Biochemist: What is the starting design, and how does it sit?

Structural biologist: It is a nanobody against a surface antigen domain-containing protein from Gallaecimonas. Structures here are computed, and every verdict on binding comes from a prediction about the interface rather than a measurement.

Target: MQPKTMTPQNQAICAQSLALTKALQRLASQGVQILAAETGNTRPVITVLRPGKKLACEAVSVSCRANGRLTNKKVARYGGCLVQWQEERA

Starting binder: QVQLQESGGGLVQAGGSLRLSCAASERTFSNYNVGWFRQAPGREREFLAQINSDGTEEYYAESVKDRTTISRDNAKNTVYLEMNNLNADDTGIYFCAAGSDDIGIFPGDYDYWGQGTQVTVSS

Predicted starting complex, target first:
Amino acid sequence: MQPKTMTPQNQAICAQSLALTKALQRLASQGVQILAAETGNTRPVITVLRPGKKLACEAVSVSCRANGRLTNKKVARYGGCLVQWQEERA
Amino acid sequence: QVQLQESGGGLVQAGGSLRLSCAASERTFSNYNVGWFRQAPGREREFLAQINSDGTEEYYAESVKDRTTISRDNAKNTVYLEMNNLNADDTGIYFCAAGSDDIGIFPGDYDYWGQGTQVTVSS
Repeated sequence: MQPKTMTPQNQAICAQSLALTKALQRLASQGVQILAAETGNTRPVITVLRPGKKLACEAVSVSCRANGRLTNKKVARYGGCLVQWQEERA
Repeated sequence: QVQLQESGGGLVQAGGSLRLSCAASERTFSNYNVGWFRQAPGREREFLAQINSDGTEEYYAESVKDRTTISRDNAKNTVYLEMNNLNADDTGIYFCAAGSDDIGIFPGDYDYWGQGTQVTVSS
């Protein structure tokens, strides 16, 4: 069997998976609880329960409106991935 | 390739409102997520809002969320930004941008940019 040349889409997904694996290992080693991880349109997205100190300092706050509801979240870049978590509210 | 054109800028009095439009002729525009940014002289482009391709999710910068609305009409191939209660700090060049990132809050998250429209807020 001969290996086939990877399509550009498969190359992009594979590159995201590599970046994702590395980022997840680093976050886990820091004690961050990872809730979800997925490849995205252009970069992986990692959802965490609570970030470490460095991520918290670099995060950008955004409000998201979906289904008529407005929720707040934090977003940060990390290792070629996007890391997100919900802001706690009273 | 998508070519974007902003319109609706100009001189606005403090306390007033602006309504900007971002239009493209290419029907593929409706497949993109669209963001609005602004840039004051000597400063970096600041994220304001993003709307996804089908208009079901909207993201807003915290600093403007209470007075800003992003919307789109895919039949007209146009995205709108409305901002109320303007002040002098809102003066700058406003840009629309199109890209594929689900949450595009950085300028580098976008592939296509308009040329910008100037908004000047006077007292």

Numbering runs sequentially along each chain, without an antibody scheme. The binder's CDR2 and adjoining framework lie along the target strand from Ser61 to Arg65. CDR3 meets the target's Asn41–Arg43 loop and a greasy patch around Val60, Val75 and Leu82.

Biochemist: The first trial puts tyrosine in place of Glu58, which salt-bridges target Arg65, and threonine in place of Ser100, which hydrogen-bonds to target Asn41. What happens?

Structural biologist: The binder is predicted to bind more weakly. Both positions keep their backbone hydrogen bonds, but the salt bridge goes, a plausible cost that the paired substitutions cannot prove.

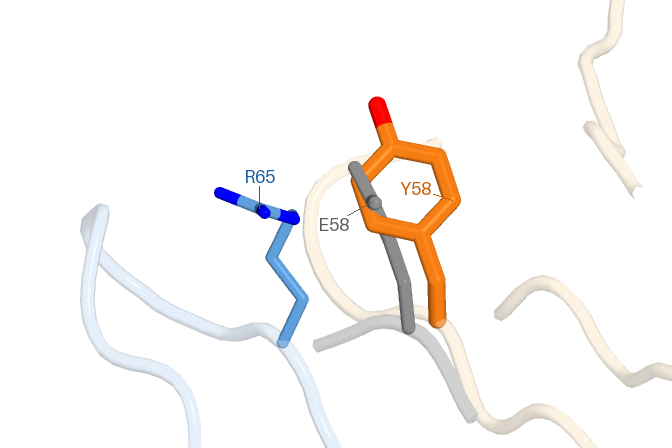
Tyrosine replacing Glu58 beside Arg65, with the old side chain gray, the new one orange and target residues blue. Dashes in these pictures mark polar contacts in a single prediction; the description keeps to bonds found in a majority of the models.

Biochemist: And leucine in place of Phe106, with asparagine in place of Asp109? The ring rests on target Val60 and Arg77; the acid pairs with target Arg43 and Arg77.

Structural biologist: Predicted binding is weaker. Leucine loses Val60, and neutral asparagine forms neither salt bridge. Either could be responsible.

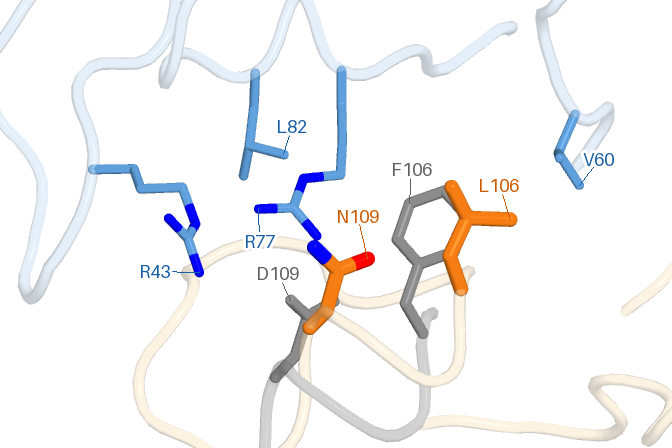
Leu106 and Asn109 near target Arg43, Val60, Arg77 and Leu82.

Biochemist: What about asparagine in place of Ser100, by target Asn41, and valine in place of Ile105, which contacts target Val60, Val62 and Val75?

Structural biologist: This pair is predicted to bind more tightly and becomes the current lead. Asn100 keeps the backbone bond. Valine gives up target Val62, which the binder's Phe47 now touches, while Phe106 reaches target Ala76. The smaller side chain may let its neighbors settle, though neither substitution is isolated.

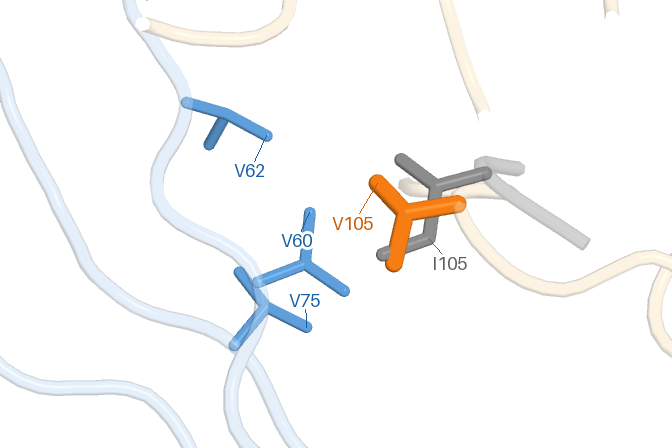
Valine replacing Ile105 near target Val60, Val62 and Val75.

Biochemist: Now isoleucine in place of both Val105 and Phe106? Both touch target Val60 and Val75, and the ring also covers Ala76 and Arg77.

Structural biologist: Weaker than the current lead, by prediction. Ile105 keeps valine's partners, but Ile106 only grazes Arg77, and the binder's Glu62 loses a backbone bond to target Ser61. Two bulky branched residues may fit poorly here.

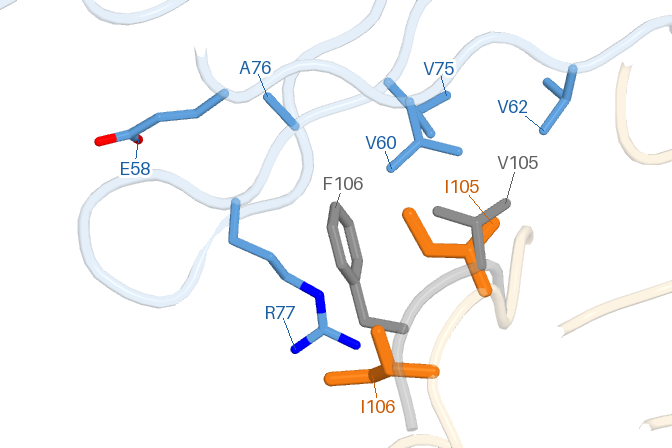
Ile105 and Ile106 near target Val60, Val75, Ala76 and Arg77.

Biochemist: And methionine alone in place of Phe106, on that same patch?

Structural biologist: It is predicted to bind about as tightly, so phenylalanine stays. Methionine makes no lasting contact, suggesting the ring's packing is dispensable.

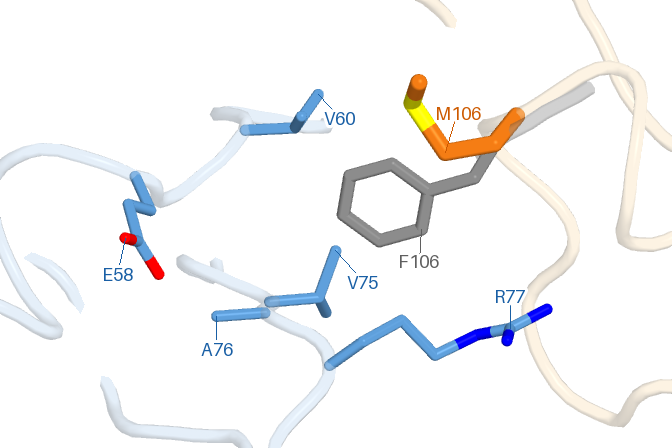
Methionine replacing Phe106 near target Val60, Val75, Ala76 and Arg77.

Biochemist: Suppose tryptophan goes in place of Glu58, target Arg65's partner, and aspartate in place of the patch-covering Phe106?

Structural biologist: That design is predicted to bind far more weakly. Asp106 gains a salt bridge with target Arg77, but the one to Arg65 disappears. That loss may combine with the cost of placing an acid by a greasy surface.

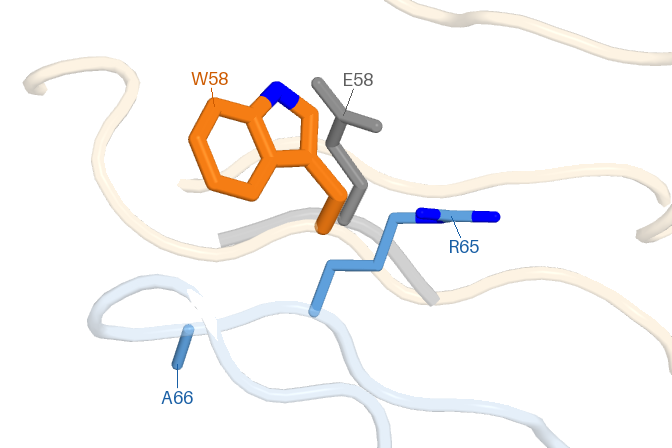
Tryptophan replacing Glu58 near target Arg65 and Ala66.

Biochemist: Asp102 hydrogen-bonds to target Asn41, including its backbone. What does leucine do in its place?

Structural biologist: Binding weakens in the prediction. Leucine's side chain cannot hydrogen-bond and finds no stable partner. As a lone substitution, it argues that the polar grip on Asn41 matters.

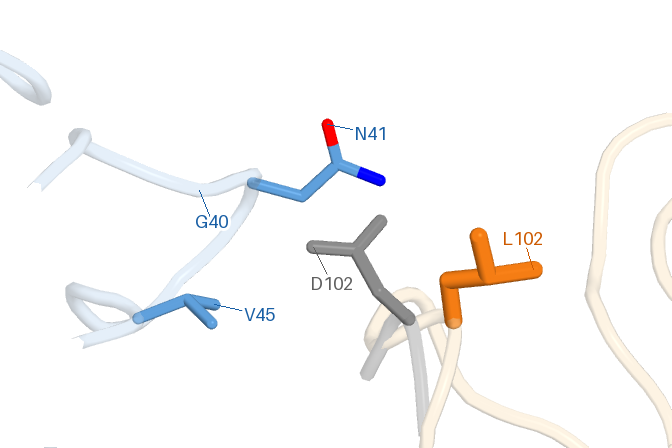
Leucine replacing Asp102 near target Gly40, Asn41 and Val45.

Biochemist: Then asparagine in place of Asp102, at target Asn41, plus lysine in place of Phe106, over the patch?

Structural biologist: Predicted binding is essentially unchanged, and the current lead stands. Asparagine keeps the bond to Asn41's backbone and adds target Val45, while lysine merely brushes Val60. Hydrogen bonding at 102 seems to matter more than charge.

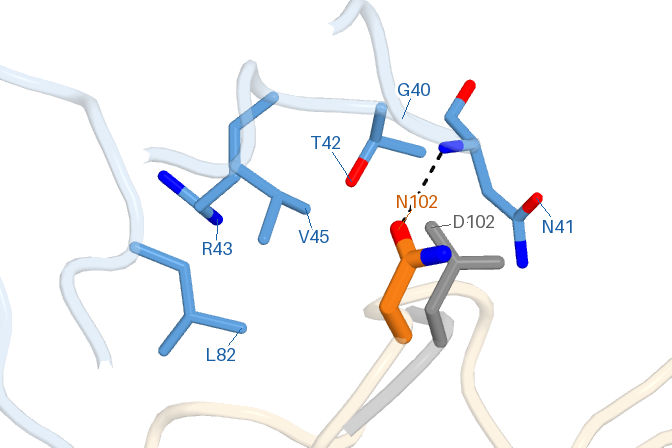
Asparagine replacing Asp102 near target Asn41 and Val45.

Biochemist: How about glycine in place of Glu58, at target Arg65, and threonine in place of Val105, against target Val60 and Val75?

Structural biologist: They are predicted to bind more weakly. Glycine keeps only its backbone bond, though the binder's Tyr60 and Lys65 now reach Arg65. Threonine loses Val75. Both the missing acid and a hydroxyl among valines could hurt.

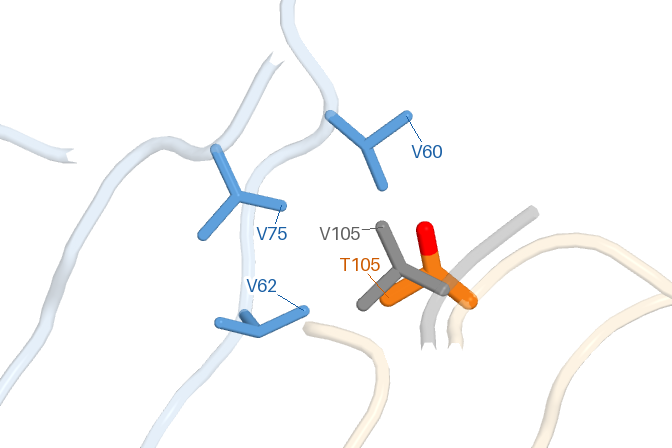
Threonine replacing Val105 near target Val60, Val62 and Val75.

Biochemist: What of serine in place of Asp102, which holds target Asn41, and tryptophan in place of Ile103, which leans on target Leu82?

Structural biologist: The prediction is weaker binding. Tryptophan lies against target Lys73 and Val75 instead. Serine hardly reaches Asn41, and Asn100 loses its bond there too, so a loosened hold on that loop is a likely cause.

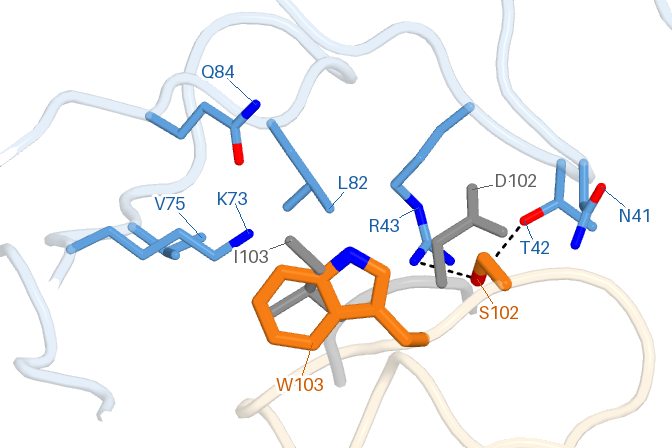
Ser102 and Trp103 near target Asn41, Lys73, Val75 and Leu82.

Biochemist: And serine in place of Asn100 with tyrosine in place of Asp102, both currently bonded to target Asn41?

Structural biologist: This version is expected to bind more weakly. Serine makes no consistent contact, and tyrosine turns to target Lys73 and Gln84. Those new partners apparently do not compensate for Asn41.

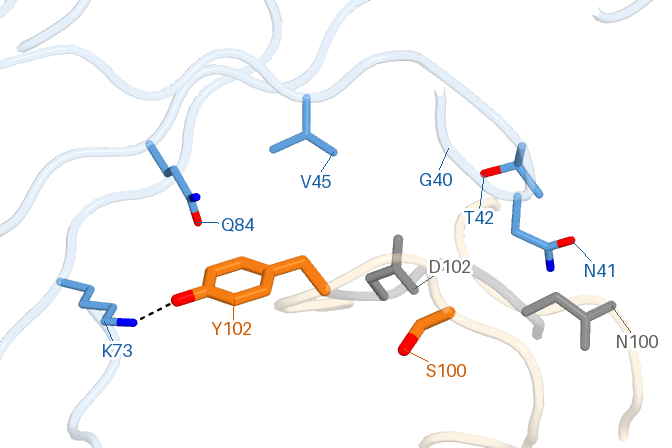
Ser100 and Tyr102 near target Asn41, Lys73 and Gln84.

Biochemist: Tyr59 sits against target Cys64. What if leucine takes its place?

Structural biologist: Predicted binding holds level, so tyrosine remains. Leucine touches Cys64 too, suggesting that this contact needs no ring.

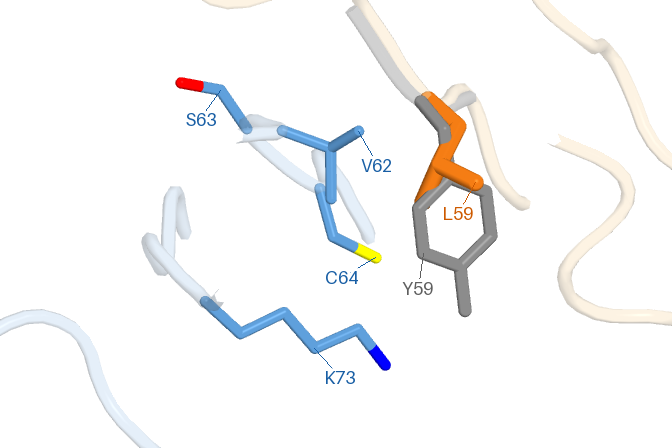
Leucine replacing Tyr59 near target Val62, Cys64 and Lys73.

Biochemist: Consider serine in place of Tyr59, beside target Cys64, and tryptophan in place of Asp101, which hydrogen-bonds to target Thr42 and salt-bridges Arg43.

Structural biologist: The result is predicted to bind much like the current lead, which is kept. Serine still meets Cys64, while tryptophan only skims Asn41 and Thr42. Asp101's polar links may be worth little.

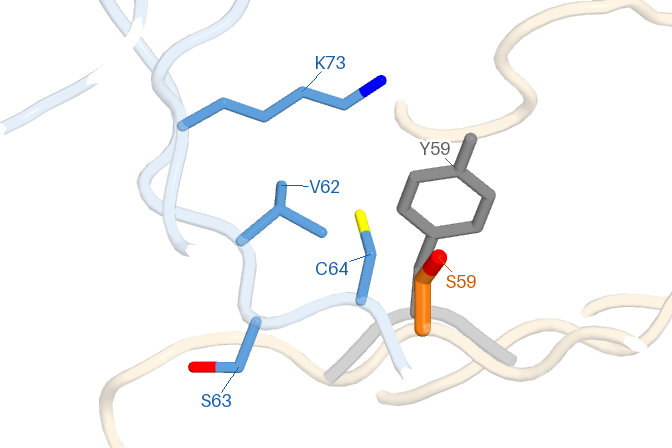
Serine replacing Tyr59 near target Val62, Cys64 and Lys73.

Biochemist: And just alanine in place of Asp101, the partner of target Thr42 and Arg43?

Structural biologist: It is predicted to bind more tightly and becomes the current lead. Alanine scarcely touches Thr42, and Asp109 loses its salt bridge to target Arg77, so the contacts do not explain the gain. Perhaps stripping water from Asp101 costs more than its bonds repay.

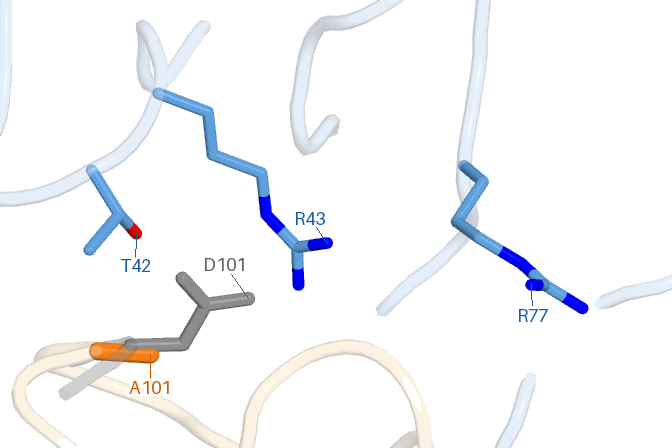
Alanine replacing Asp101 near target Thr42, Arg43 and Arg77.

Biochemist: What about glutamine in place of Asn100, bonded to target Asn41, and leucine in place of Phe106, now on target Val60 and Arg77?

Structural biologist: Modelled binding is weaker. Glutamine keeps the backbone bond and leucine loses Val60, while Asp109 regains target Arg77. Since methionine at 106 loses more contact without penalty, the cause is unclear.

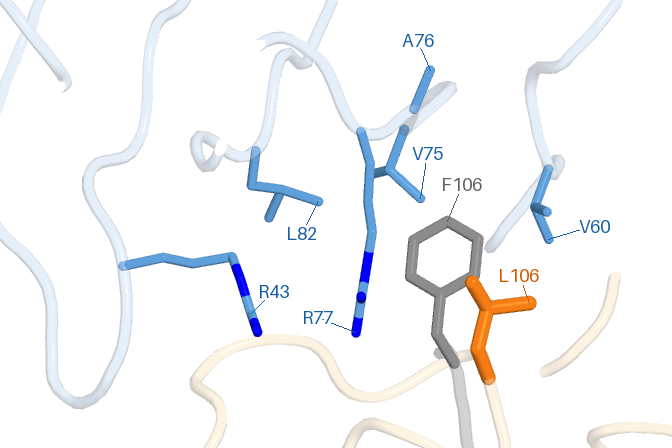
Leucine replacing Phe106 near target Val60 and Arg77.

Biochemist: And serine in place of Asn33, a CDR1 residue without regular target contact, with tryptophan in place of Tyr59, which now touches target Cys64 and Lys73?

Structural biologist: Together they are predicted to bind more tightly, and both are kept. Tryptophan retains those partners and adds target Val62, while the binder's Ile103 and Phe106 gain target Val75 and Leu82, respectively. The broader ring probably helps, but Ser33, though still without a steady contact, could act indirectly.

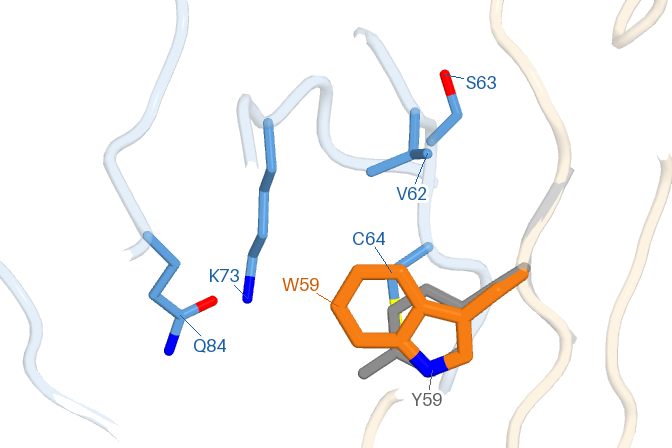
Tryptophan replacing Tyr59 near target Val62, Cys64 and Lys73.

Biochemist: Which design is best overall?

Structural biologist: That last one, carrying Ser33, Trp59, Asn100, Ala101 and Val105. It is predicted to bind far more tightly than the start, with moderate confidence in the modelled interface.

Final binder: QVQLQESGGGLVQAGGSLRLSCAASERTFSNYSVGWFRQAPGREREFLAQINSDGTEEWYAESVKDRTTISRDNAKNTVYLEMNNLNADDTGIYFCAAGNADIGVFPGDYDYWGQGTQVTVSS

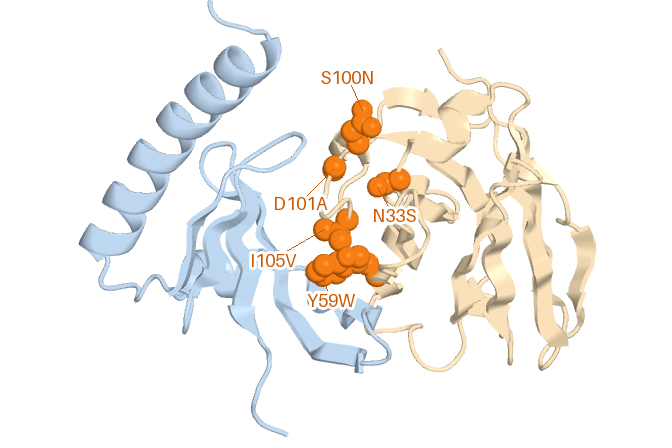
The final complex, with the target pale blue, the binder pale orange and side chains that differ from the start as orange spheres.

Biochemist: So what does this target want from a binder?

Structural biologist: The predictions favor backbone pairing along the target strand through binder positions 58, 60 and 62, with glutamate at 58 facing target Arg65, although that acid is only ever replaced alongside another substitution. They favor aspartate, or probably asparagine, at 102 to hold target Asn41, supported by the backbone of Asn100, and alanine over aspartate at 101.

The best design covers the target's greasy surface with Trp59, Ile103, Val105 and Phe106, and keeps Asp109 against target Arg43. Positions 59 and 106 tolerate some variety. The main things to avoid are side chains at 102 that let go of Asn41 and, less certainly, losing the acid at 58, putting threonine at 105, or placing aspartate, leucine or isoleucine at 106.